User: The target is bacterial large ribosomal subunit protein bL21: MEFAVIKTGGKQYKVSVGDSVNIEKMRGEFKEGDKITFDKVLLVDNGKDTTTIGTPYIDGAKVEAVLEKIGRAKKVIVIKYKQKSRYFKKNGHRQPFFKVKIAAIV

The starting minibinder is: EEKFRRVFRRILDSPNLSPKERRIVEEMEAAPPDEEQAREWFDLLLLIVDDRSARYLIRRFAAQ

Backbone model:
């Protein structure tokens, strides 16, 4: 019914209160149970007759969530031994993700 | 920016937009974006527009 669109990690996500959404890991130290606030909100729909769209973001709009799970995607290792680049220093890199539960659209 | 106004007009010609979807695209047409904002708005539209024909049109414009 009510929903918002947020941008985090270079991607957009359509979210409603009560949804569990997998997003790209955010920078910083996080633990399961932590509260996360998304302040880059592109659109809020109140589920009735009002939709607000940002240019690019809606000032003062926030989406609050709780970090449910920290996971990792399958490792990508194909380049770690063939390059003199920074890839060697990141040879164990995997695509981490956060699973977040949407608590509020404010 | 002028080209994005025409693009949003084309999306509005779709017969299957809901009243809410139509209102959103009308706001976009009225205040047409620059190139960077347009990419954000096309991705946004692909998240909220349900009609397959309209989504196809949006994807085509987003790929340009």
């Amino acid at each position: 019914m009510e929903f918002a669109v947020i941008k985090t990690g270079g991607k957009q996500y359509k979210v409603s209160v009560g949804d569990s959404v997998n997003i790209e890991k955010m920078r910083g130290e996080f633990k399961e149970g932590d509260k996360i606030t998304f302040d880059k909100v592109l659109l809020v729909d109140n589920g009735k007759d009002t939709t607000t769209i940002g240019t690019p973001y809606i000032d003062g709009a926030k989406v609050e969530a709780v970090l449910e799970k920290i996971g990792r995607a399958k490792k990508v290792i194909v380049i770690k031994y063939k390059q003199k680049s920074r890839y060697f220093k990141k040879n164990g890199h995997r695509q981490p993700f956060f699973k977040v539960k949407i608590a509020a659209i404010v | 920016e002028e080209k994005f106004r025409r693009v949003f007009r084309r999306i509005l010609d779709s017969p299957n937009l809901s009243p809410k979807e139509r209102r959103i695209v009308e706001e976009m047409e009225a205040a047409p974006p620059d190139e960077e904002q347009a990419r954000e708005w096309f991705d946004l539209l692909l998240l909220i527009v349900d009609d397959r024909s309209a989504r196809y049109l949006i994807r085509r414009f987003a790929a340009q």

Reply: Every structure and outcome here is a computational prediction, not an experimental measurement.

User: The first trial is Asp43→Tyr + Leu44→Ala in the binder's third helix. Asp43 grazes the target's Gln12, while Leu44 rests on its Val5 and Leu43 and makes a backbone hydrogen bond to Gln12. What happens?

Reply: Computed binding is about unchanged, so the parent sequence stays. Tyr43 also just grazes the target. Ala44 loses the hydrophobic contacts but keeps the backbone bond, suggesting that leucine's bulk is dispensable.

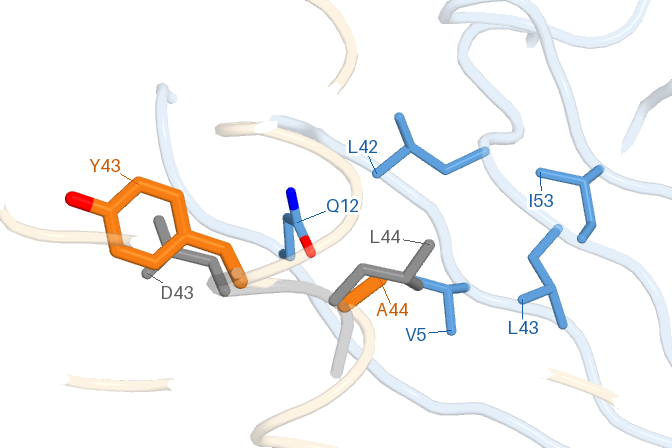
Leu44→Ala + Asp43→Tyr near the target's Val5, Gln12 and Leu43, with old side chains gray, new ones orange and target residues blue. Each close-up shows one of several predicted models, with close polar atoms joined by dashes; the text goes by what most predictions agree on, which may be fewer bonds.

User: What about Glu27→Gln + Leu44→Thr? Glu27, in the second helix, only brushes the target's Thr51 and Ile53.

Reply: The pair is predicted to stabilize the complex, and both swaps enter the parent sequence. Gln27 hydrogen-bonds to the target's Thr51 backbone and lies against Ile53. Thr44 keeps leucine's contacts and adds a side-chain hydrogen bond to the target's Gln12. Either new bond could explain the gain.

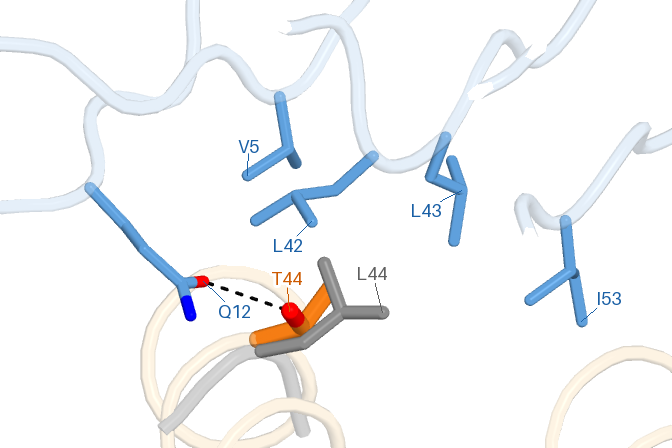
Leu44→Thr beside the target's Val5, Gln12 and Leu43.

User: And Asp43→Thr + Thr44→Asn, changing both of those neighbors of the target's Gln12?

Reply: Computed binding goes down. Thr43 makes closer contact with Gln12, but Asn44 trades all of threonine's interactions for contact with the target's Leu42. The binder's Glu40 also loses its backbone bond to Gln12, so disrupted hydrogen bonding is a likely cause.

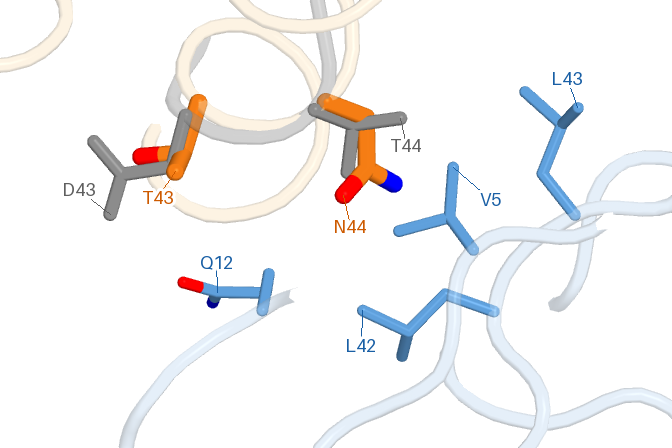
Thr44→Asn + Asp43→Thr near the target's Val5, Gln12 and Leu42.

User: Trp41, in the third helix, covers the target's Ile53 and hydrogen-bonds to the Gly54 backbone. How does Trp41→Tyr fare?

Reply: This variant is predicted to bind more tightly and becomes the parent sequence. Tyrosine keeps both interactions, so the contacts alone don't explain the gain. Its smaller ring may fit better while still supplying a hydrogen-bond donor.

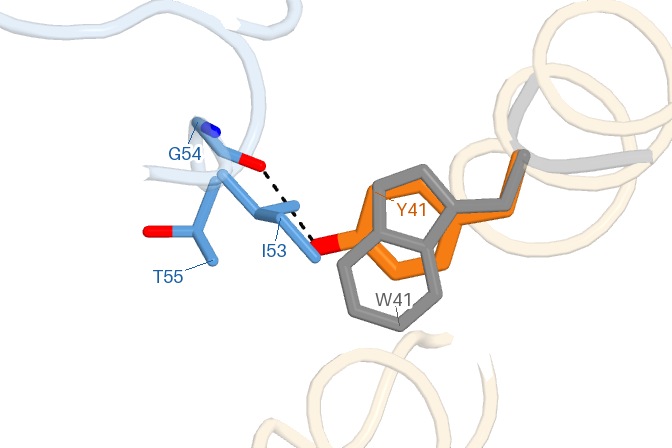
Trp41→Tyr by the target's Ile53, Gly54 and Thr55.

User: Next is Lys20→Glu + Met28→Ile + Glu40→His. On the target, Lys20 forms a salt bridge with Asp45, Met28 contacts Ile53, and Glu40 pairs with Lys7 and hydrogen-bonds to Gln12.

Reply: These swaps are predicted to destabilize the complex. Glu20 has no lasting contact, Ile28 shifts to the target's Leu43, and His40 meets its Pro56 but keeps only the backbone bond to Gln12. Losing both salt bridges probably hurts, even though the binder's Arg23 now pairs with the target's Asp45.

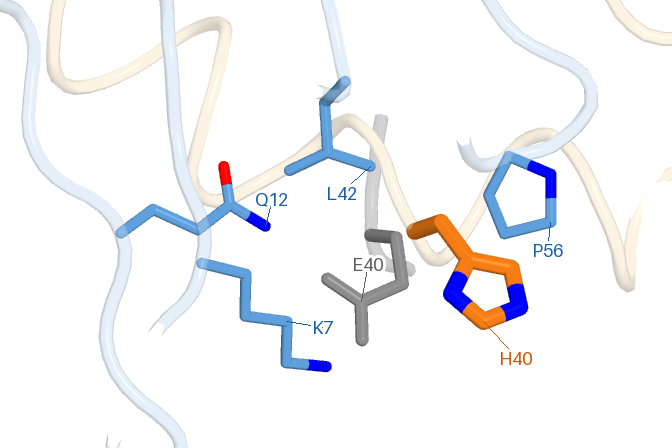
Glu40→His near the target's Lys7, Gln12 and Pro56.

User: What does Lys20→Glu + Glu40→Asp + Asp43→Leu do to those two salt-bridging positions and the light contact with the target's Gln12?

Reply: The variant is predicted to bind more weakly. Glu20 puts negative charge near the target's Asp45. The shorter Asp40 still pairs with the target's Lys7 but loses the side-chain bond to Gln12, which the binder's new Leu43 only skims. Repulsion and the lost bond may both contribute.

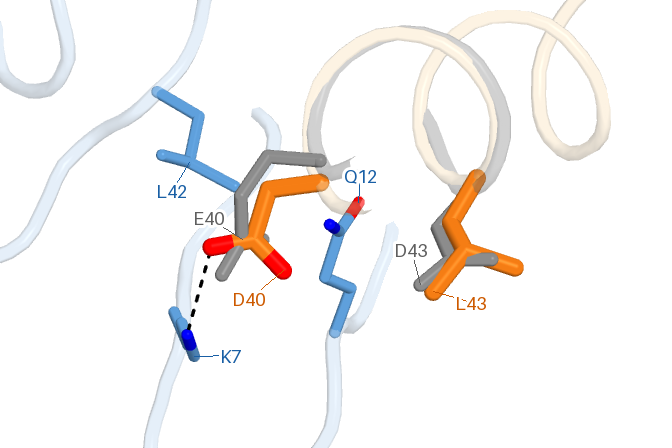
Glu40→Asp + Asp43→Leu near the target's Lys7 and Gln12.

User: Gln27 and Tyr41 each touch the target's Ile53 and hydrogen-bond to nearby backbone. What about Gln27→Val + Tyr41→Gln?

Reply: Computed binding drops sharply. Val27 still touches Ile53, Gln41 hardly does, and both bonds to the target's backbone disappear. This patch seems to need hydrogen bonding as well as hydrophobic cover.

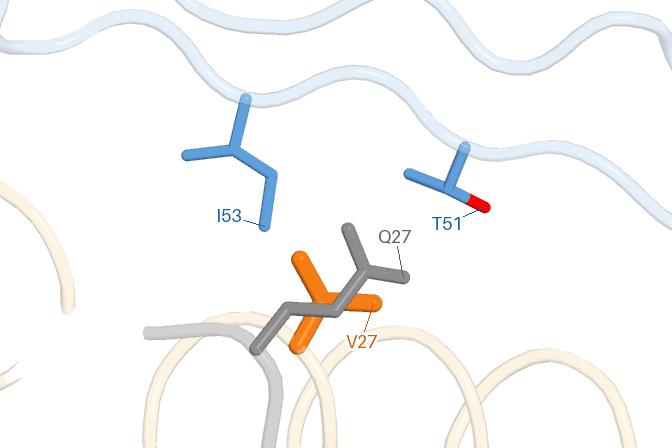
Gln27→Val beside the target's Thr51 and Ile53.

User: Ala31, in the second helix, just reaches the target's Thr55. What comes of Ala31→Ile?

Reply: The swap is predicted to destabilize the complex. Both Ile31 and the binder's Gln37 now sit against Thr55, so the contacts don't explain the loss. A bulky, branched residue may suit this helix position less well than alanine.

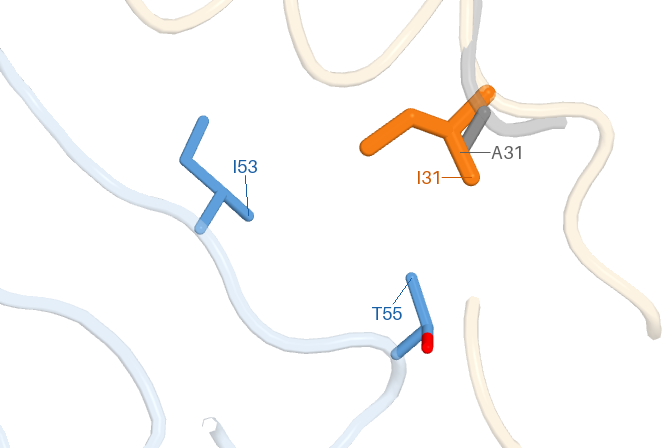
Ala31→Ile near the target's Ile53 and Thr55.

User: How about Asp43→Glu + Thr44→Ile, again at the pair beside the target's Gln12?

Reply: Computed binding falls. Glu43 stays peripheral, while Ile44 contacts the target's Val5 and Leu42 but makes neither bond to Gln12. The binder's Glu40 and Tyr41 each lose a hydrogen bond too. Isoleucine branches like threonine but is larger and lacks the hydroxyl, which may unsettle the helix's fit.

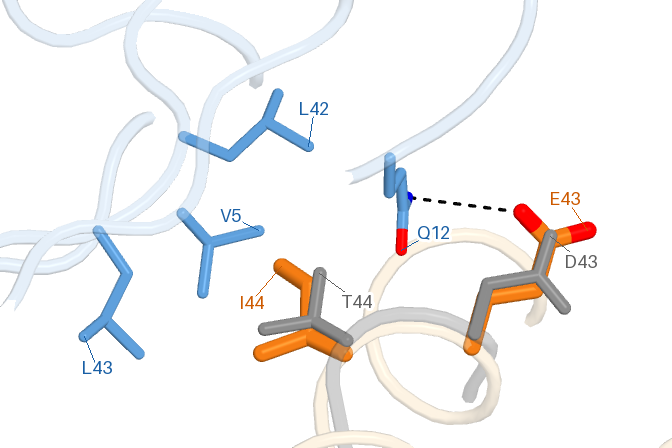
Thr44→Ile + Asp43→Glu near the target's Val5, Gln12 and Leu42.

User: Now Gln27→Met + Gln37→Asn + Ile48→Pro. Gln27 bonds to the target's Thr51; in the third helix, Gln37 touches the target's Pro56, and Ile48 its Phe3 and Leu43.

Reply: This variant is predicted to bind far more weakly, and no reliable bound arrangement emerges. Proline could distort the helix, and methionine cannot make glutamine's hydrogen bond, but the effects can't be separated.

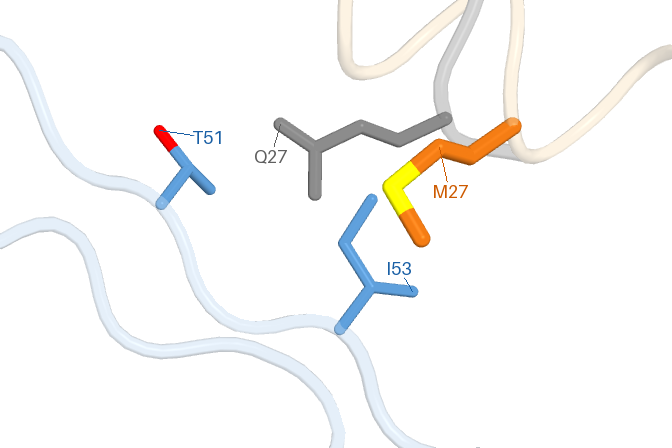
Gln27→Met near the target's Thr51 and Ile53, with the variant overlaid on the earlier design's pose.

User: Met28 and Tyr41 both lie against the target's Ile53. What happens with Met28→Arg + Tyr41→Arg?

Reply: The pair is predicted to destabilize the complex greatly, leaving the binder's placement uncertain. Two positive charges would plausibly be costly to bury against a hydrophobic side chain.

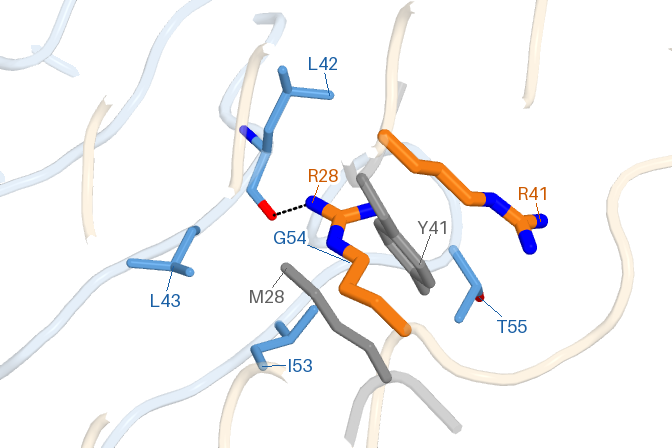
Met28→Arg + Tyr41→Arg near the target's Leu43, Ile53 and Gly54.

User: And Ser18→Thr + Gln37→Val + Arg39→Tyr? Gln37 touches the target's Pro56, while Ser18, in a loop, and Arg39, in the third helix, make no lasting contact.

Reply: Computed binding goes up, and all three join the parent sequence. Val37 lies against the target's Thr55 and Pro56, and the binder's Glu40 gains contact with the target's Leu42 and Pro56. Thr18 and Tyr39 stay off the interface. Valine's nonpolar fit to this loop is a plausible reason, though it isn't tried alone.

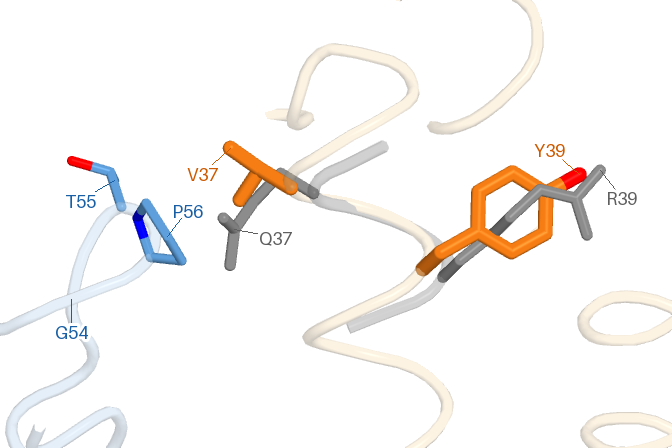
Gln37→Val + Arg39→Tyr near the target's Gly54, Thr55 and Pro56.

User: Glu40 now engages the target's Lys7, Gln12, Leu42 and Pro56. What does Glu40→Ala do?

Reply: The variant is predicted to bind more weakly. Only the backbone bond to Gln12 survives, and the binder's Val37 loses contact with Pro56. This single swap shows that the side chain matters, probably through both charge and reach.

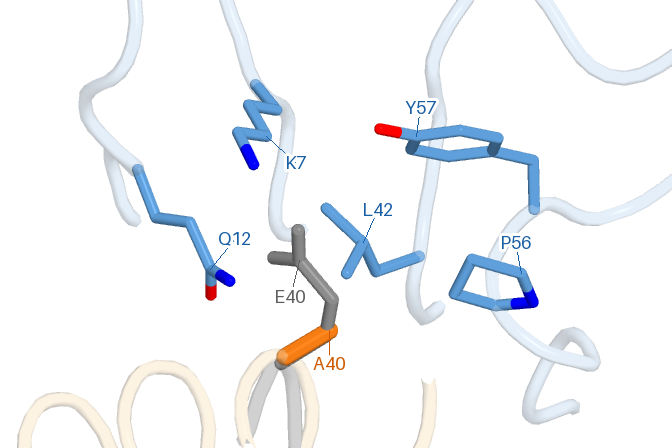
Glu40→Ala near the target's Lys7, Gln12, Leu42 and Pro56.

User: What about Asp13→Arg + Glu29→Tyr, in the first and second helices? Neither old residue steadily touches the target.

Reply: They are predicted to stabilize the complex, and both are carried into the parent sequence. The contacts offer no explanation: neither new residue engages the target, and a few contacts elsewhere fade. The binder's own fold or overall charge might be involved.

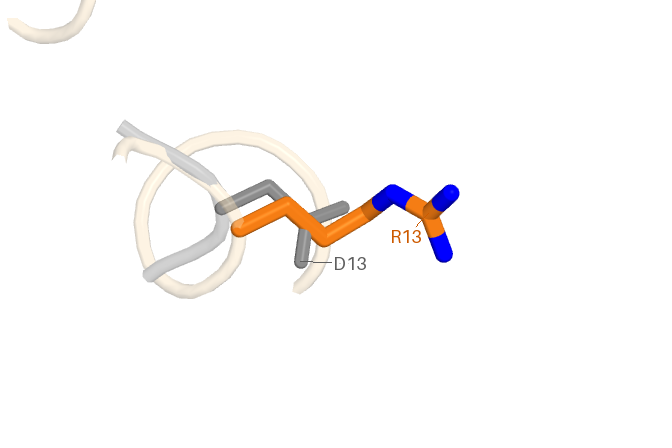
Asp13→Arg, with no target residue close enough to be drawn.

User: In the third helix, Leu47 rests on the target's Gln12 and Tyr13, and Ile48 on its Phe3. How does Leu47→Ser + Ile48→Tyr fare?

Reply: Computed binding goes down steeply. Ser47 merely brushes the target's Lys14, while Tyr48 contacts its Phe3 and Leu43. The binder's Gln27 also loses its hold on the target's Thr51 and Ile53. Shrinking one hydrophobic residue and enlarging its neighbor may shift the whole binder.

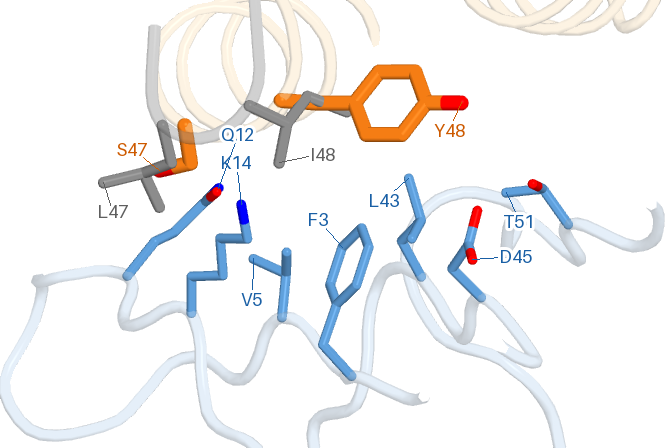
Ile48→Tyr + Leu47→Ser near the target's Phe3, Gln12, Lys14 and Leu43.

User: And Gln27→Leu, replacing the residue that bonds to the target's Thr51 backbone and touches Ile53?

Reply: This variant is predicted to bind much more weakly. Leu27 contacts both target residues but cannot make the hydrogen bond. That bond is probably important, since the variants with valine or methionine here also fare far worse in the predictions.

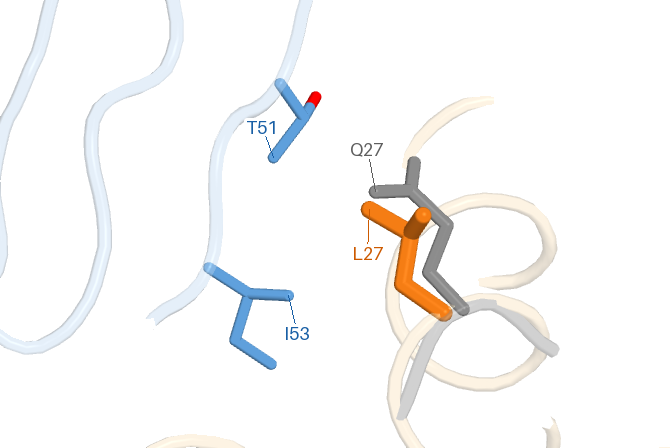
Gln27→Leu beside the target's Thr51 and Ile53.

User: Which design is best overall, and what does this target want?

Reply: The best carries Asp13→Arg + Ser18→Thr + Glu27→Gln + Glu29→Tyr + Gln37→Val + Arg39→Tyr + Trp41→Tyr + Leu44→Thr. It has a confidently modelled interface and is predicted to bind far more tightly than the start.

Its sequence is: EEKFRRVFRRILRSPNLTPKERRIVEQMYAAPPDEEVAYEYFDTLLLIVDDRSARYLIRRFAAQ

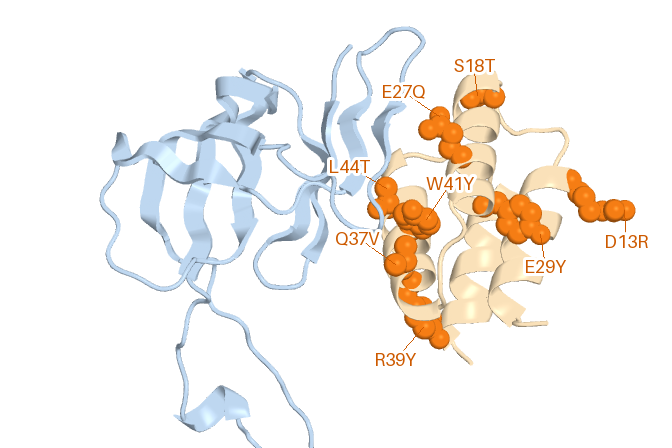
The final complex, with the target pale blue, the binder pale orange and side chains that differ from the start as orange spheres.

The predictions favor hydrophobic contact along the target's strands, secured by well-placed hydrogen bonds. On the binder, that means Gln27 bonding to the target's Thr51 backbone, aromatic Tyr41 covering its Ile53 and bonding to Gly54, and small Thr44 meeting its Val5 and Gln12. Charges should be complementary, with Glu40 facing the target's Lys7 and Lys20 facing its Asp45. The binder's nonpolar Ile24, Met28, Val37, Leu47 and Ile48 complete the interface, though none is changed alone.

The predictions disfavor leucine at binder position 27, isoleucine at 31 and alanine at 40. With less certainty, because these come in combinations, they also argue against negative charge at 20, arginines at 28 and 41, asparagine or isoleucine at 44, serine at 47, and proline or tyrosine at 48.